# A minibinder against a Rhizobium toxin

Our target is a toxin from Rhizobium, or possibly one domain of it.

Here is its sequence: MSYRLTRRAADNIREIYRRGTEIFGEAQAEAYHLHLEYVFELIADNPQISPERTEITPPARVHPAGSHLVIYRLKDNGDVIIIAVPNARADWQDNFG

And here is the starting binder, 75 residues long: NIPPNFPFLSIEAIAAILEQIRERLARSNSPESRRRLRRIARRFVRVMRAMREEQGEDPEFADALEEEFLDLLDD

The site is mainly helical, running from target I16 to D45, with nearby loop residues such as S67 and R89. The binder covers it with an N-terminal loop and its first two helices. All the structures are predicted, and every verdict on binding is computed from them rather than measured. We compare each design with the parent sequence, meaning the best one so far.

## The helical face around target L34 and Y38

We begin with F44H and E54A, and predicted affinity decreases sharply. In the parent, binder F44 lies against target L34 and H35, while binder E54 only grazes target A27. The variant cannot be placed reliably. A polar ring may suit this partly hydrophobic patch poorly, but we cannot separate the mutations.

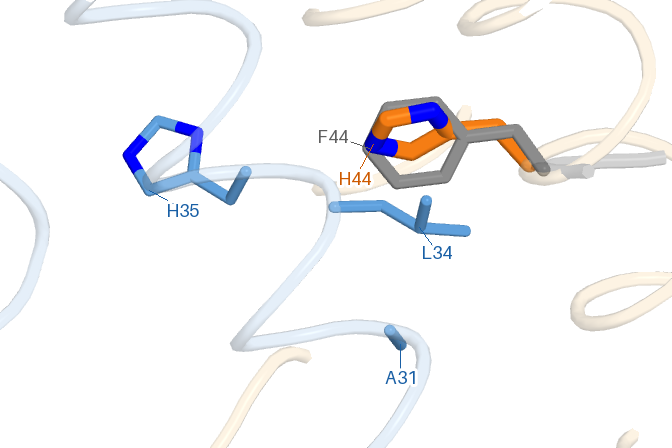
F44H beside target A31, L34 and H35, with the old side chain gray, the new one orange and target residues blue. Each close-up shows one of several predicted models, with close polar atoms joined by dashes; the text counts only contacts that most of the models share.

Next, R24V with F44W is disfavored by the calculation. The tryptophan reaches further, adding target A31 and Y38 and a hydrogen bond to the A31 backbone. The short valine, however, nearly loses the contacts that binder R24 makes with target Y38 and L42. That loss may dominate, or the larger ring may crowd the interface.

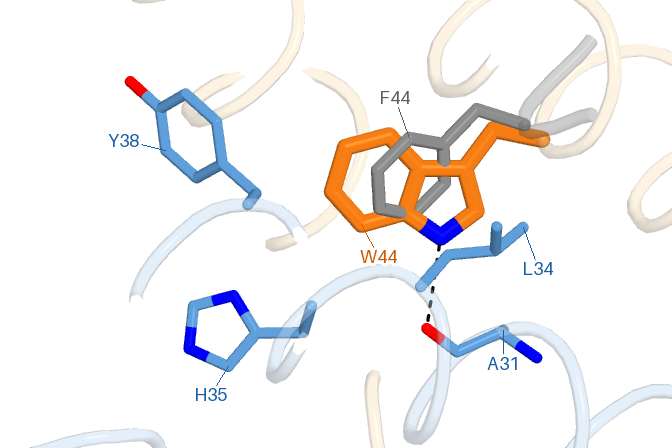
F44W with target A31, L34, H35 and Y38.

The combination I2K, F8M and R43F is expected to reduce affinity greatly, and it yields no dependable complex. In the parent, binder I2 has no stable contact, F8 rests on target F24 and Q28, and R43 lies across target L34 to form a salt bridge with E37. Phenylalanine cannot make that bridge, which is one possible cause.

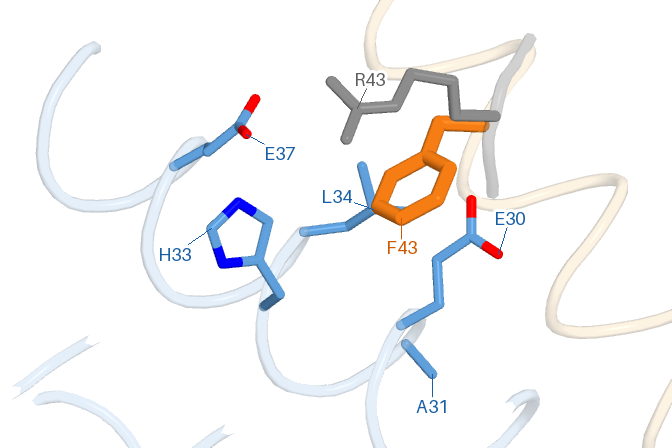
R43F, laid onto the parent's pose, near target E30, L34 and E37.

With L9Y, L37A and E54K, predicted affinity decreases. The tyrosine keeps the leucine's contacts, adds target Y32 and hydrogen-bonds to target H35, while the lysine makes no lasting contact. Alanine gives up target Y38, as do binder I17 and Q20, and binder F8 leaves target F24. I suspect the thinner cover over Y38 outweighs the gains.

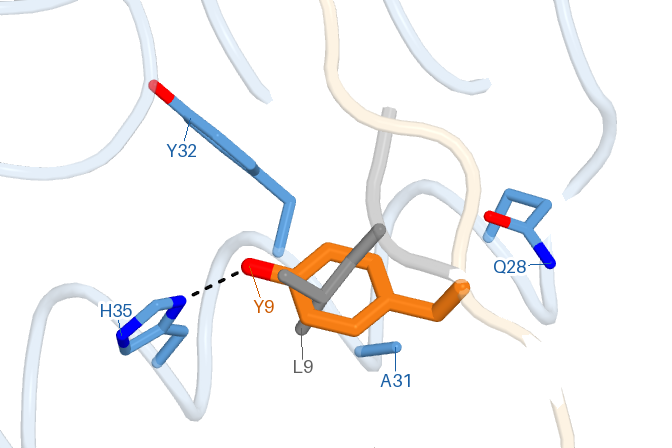
L9Y among target Q28, A31, Y32 and H35.

P7K with R43Y is computed to be strongly unfavorable, leaving no trustworthy pose. Binder P7 normally sits against target I16 and Y32, a hydrophobic spot that plausibly prefers a compact ring to a flexible, charged chain. Tyrosine also removes the charge that pairs with target E37, so either mutation could be responsible.

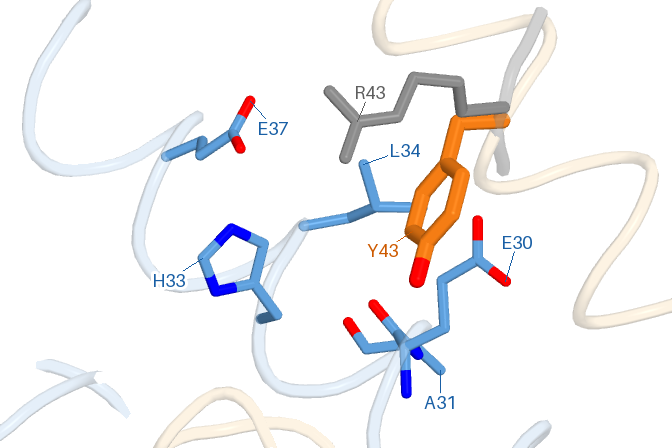
R43Y, laid onto the parent's pose, near target E30, L34 and E37.

Now take I14F, I17S and R43I, which the calculation heavily disfavors. The binder docks differently. Its residue 14 trades a faint contact with target A31 for R14, residue 17 loses target H35 and Y38, and residue 43 meets target I13, E37 and F40 with no salt bridge. These new contacts belong to another pose, so they say little about improving the original one.

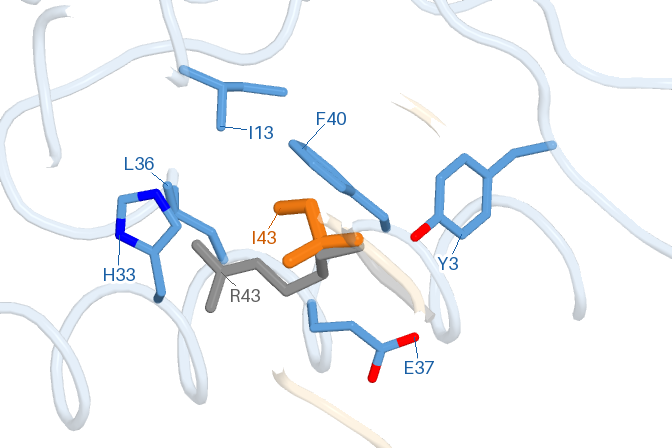
R43I near target I13, E37 and F40, with the old binder laid onto the new pose.

For R24M, R39L and F44H, predicted affinity falls steeply, and the binder finds no convincing position. In the parent, binder R24 lies on target Y38 and L42, whereas R39 has no regular partner. Histidine at binder position 44 has now accompanied a large loss twice, which makes it a suspect, although never tested alone.

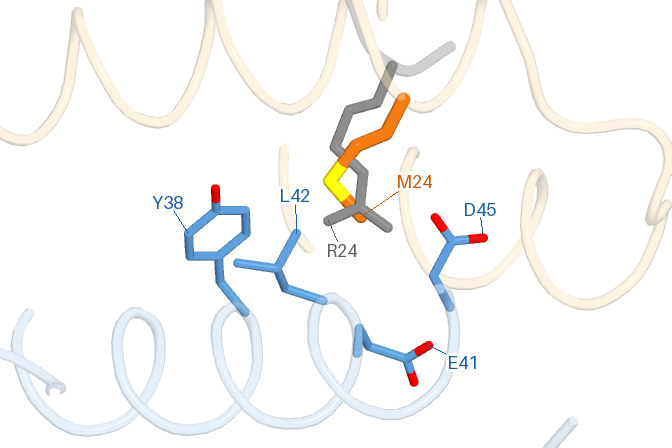
R24M beside target Y38, E41, L42 and D45.

## Around target A27 and A31

F44L with V47A is favored by the calculation and becomes the parent sequence. Leucine keeps target L34 and exchanges H35 for A31, while alanine keeps only A31, giving up target A27 and E30. Elsewhere, binder P4 gains target R89 and binder I14 gains A31, though binder S33 loses its hydrogen bond to target D45. Smaller nonpolar side chains may let the helices settle together more comfortably, but the credit belongs to the pair.

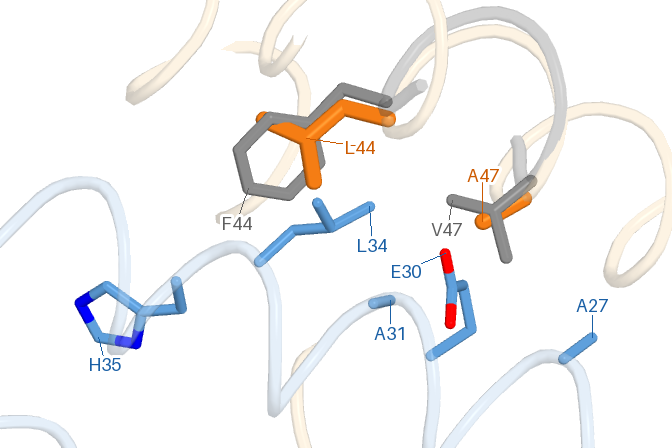
V47A and F44L facing target A27, E30, A31, L34 and H35.

Adding A50R and A64R leaves predicted affinity essentially unchanged, so we keep the parent. Where alanine only brushes target A27, binder R50 lies against it and forms a salt bridge with target E30. Binder position 64 stays out of contact, and binder I14 loses target A31. The bridge brings no net benefit here, perhaps because exposed charges are already well satisfied by water.

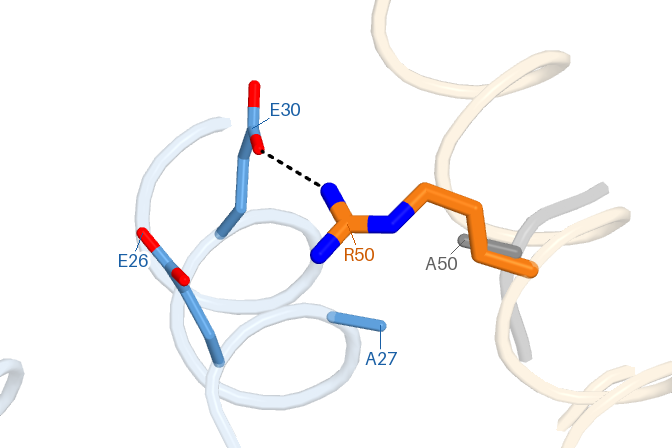
A50R near target E26, A27 and E30.

## The binder's loop and the target's Y38 patch

P7E with I21K is computed to be highly unfavorable, and no reliable arrangement emerges. Binder P7, against target I16 and Y32, and binder I21, against target Y38, both give way to charged residues. Burying a charge without a partner is costly, which could explain trouble at either position.

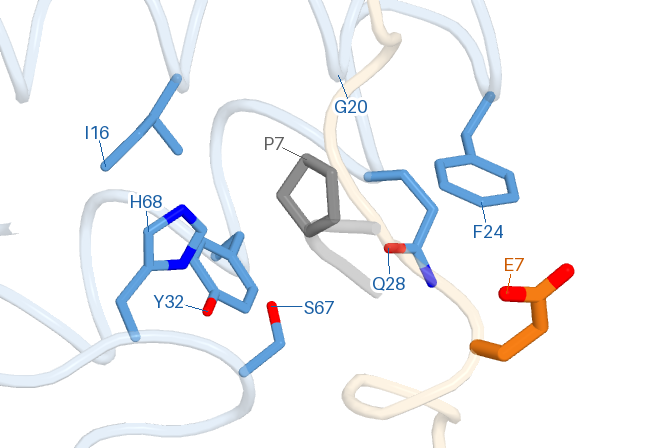
P7E, laid onto the parent's pose, near target I16, F24 and Y32.

F6T, I17Q and I40R together are expected to reduce affinity substantially. Threonine preserves the contacts with target I23 and F24 and the backbone hydrogen bond to S67. Glutamine keeps target Y38 but loses H35, and arginine keeps Y38 while swapping contact with target E37 for a salt bridge to E41. Binder L37 also leaves Y38. Replacing both isoleucines with polar residues may weaken the hydrophobic center, though the contacts alone hardly explain so large a drop.

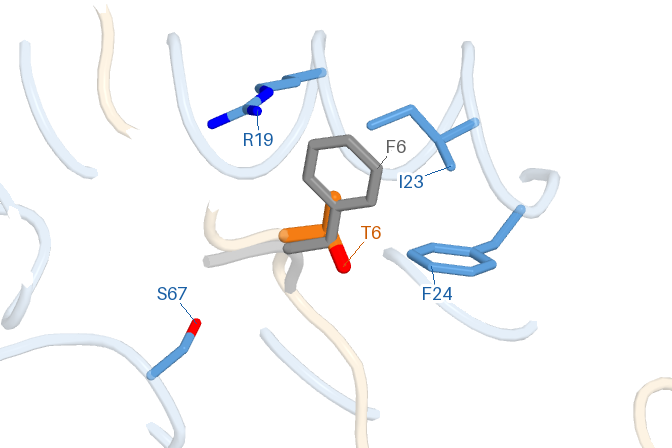
F6T with target R19, I23, F24 and S67.

With F6G, R24H and A50R, predicted affinity increases, and this becomes our parent sequence. Glycine gives up target I23 and F24 but keeps the backbone bond to S67, and binder P4 and P7 now reach F24. Histidine still covers target Y38 and L42, replacing the arginine's salt bridge to target D45 with hydrogen bonds to Y38 and D45. Binder S33 regains D45, and binder R50 again pairs with target E30. Since A50R appeared earlier in a neutral design, the repacked loop or the histidine seems the likelier source, but neither is isolated.

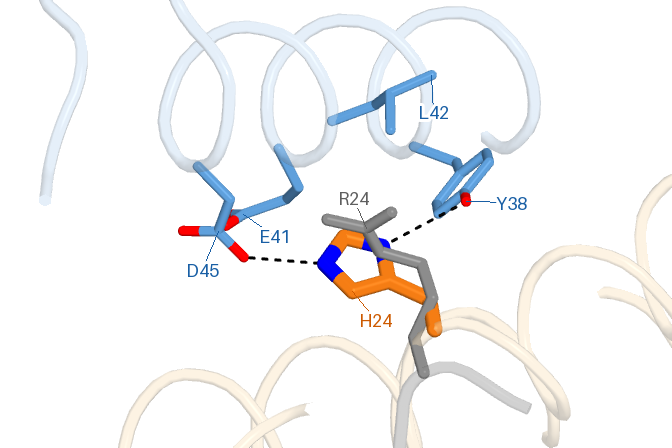
R24H beside target Y38, E41, L42 and D45.

The calculation strongly disfavors I17N, H24D and L37N. The asparagines still touch the target, residue 17 now by a hydrogen bond to H35 and residue 37 against Y38, but they offer less nonpolar surface. Aspartate keeps the hydrogen bond to target Y38 while losing L42 and D45. Its negative charge may also be repelled by target E41 and D45.

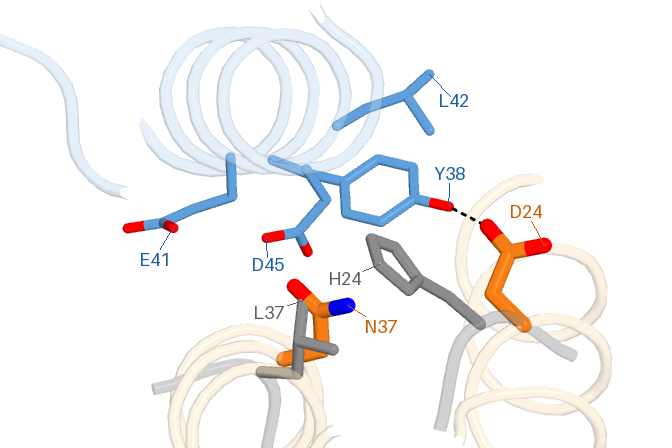
H24D and L37N near target Y38, E41, L42 and D45.

P4K, L37V and E54Q are computed to be about neutral, and the parent stays. Lysine loses target F24, but binder P3 takes over that contact. Valine holds target Y38 and adds E41, while glutamine, like the glutamate, only skims target A27. A smaller hydrophobic residue thus seems acceptable at binder position 37.

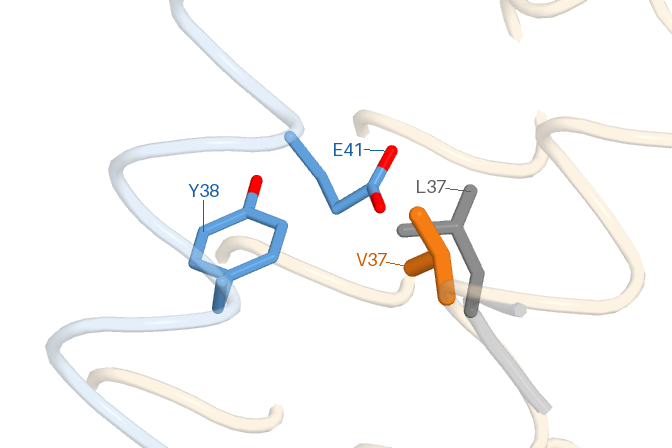
L37V against target Y38 and E41.

F8Y with L65F is not expected to change affinity appreciably, so neither is carried forward. Tyrosine lies on target F24 and Q28 just as phenylalanine does, suggesting that the shared ring is what counts. Binder position 65 has no steady contact with either side chain.

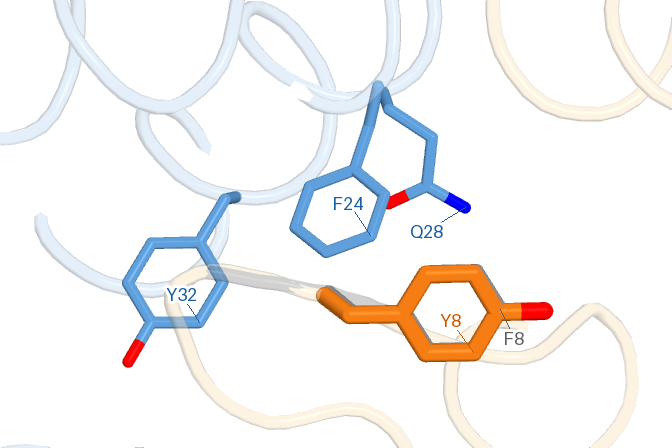
F8Y with target F24, Q28 and Y32.

With P3N and I14T, predicted affinity again stays about level, and we retain the parent. Asparagine gains only a glancing contact with target F24, and threonine is as marginal at target A31 as isoleucine. Binder N5 gains backbone hydrogen bonds to target S67 and N87, and binder R50 a salt bridge to target E26, while binder P4 loses F24. These shifts at the edges apparently balance out.

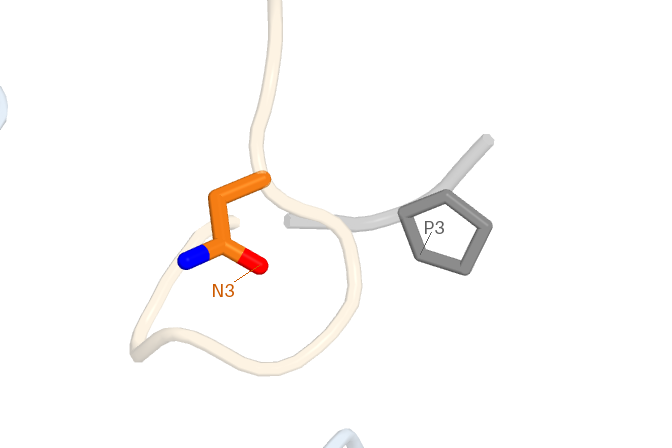
P3N, with the old binder laid onto the new pose and no target residue close enough to draw.

## What this target asks of a binder

The best design carries F6G, R24H, F44L, V47A and A50R. It is favored over the start, and its interface is predicted with confidence.

Here is its sequence: NIPPNGPFLSIEAIAAILEQIREHLARSNSPESRRRLRRIARRLVRAMRRMREEQGEDPEFADALEEEFLDLLDD

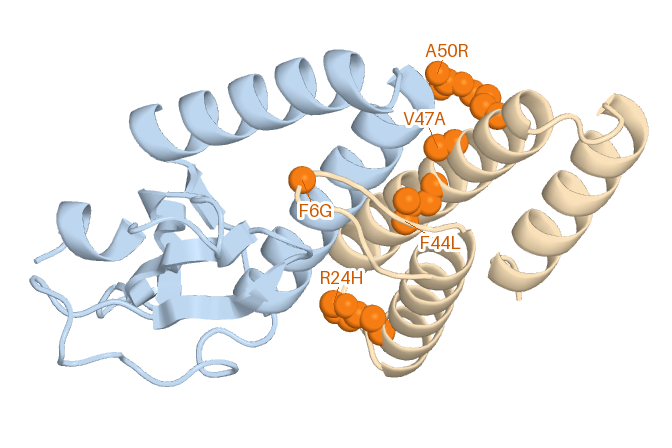
The final complex, with the target pale blue, the binder pale orange and side chains that differ from the start as orange spheres.

Because the mutations come in groups, our lessons about single positions are inferences. The predictions favor nonpolar residues at binder positions 17, 21, 37 and 40, covering target H35, Y38 and L34, with leucine at 44 and alanine at 47 against target A31. They favor histidine at binder position 24, reaching target Y38, L42 and D45. Arginine at 43, which now pairs with target E30, looks worth keeping, as every design replacing it fares far worse.

In the binder's loop, the predictions favor proline at 7 against target I16, F24 and Y32, an aromatic ring at 8, and backbone hydrogen bonds from residues 6 and 9 to target S67 and Q28. Position 6 needs no large side chain.

They argue against charges at binder positions 7 and 21, polar replacements in the hydrophobic center, histidine at 44 and an acid facing target D45. An added salt bridge or a larger ring is not, in itself, enough to raise predicted affinity.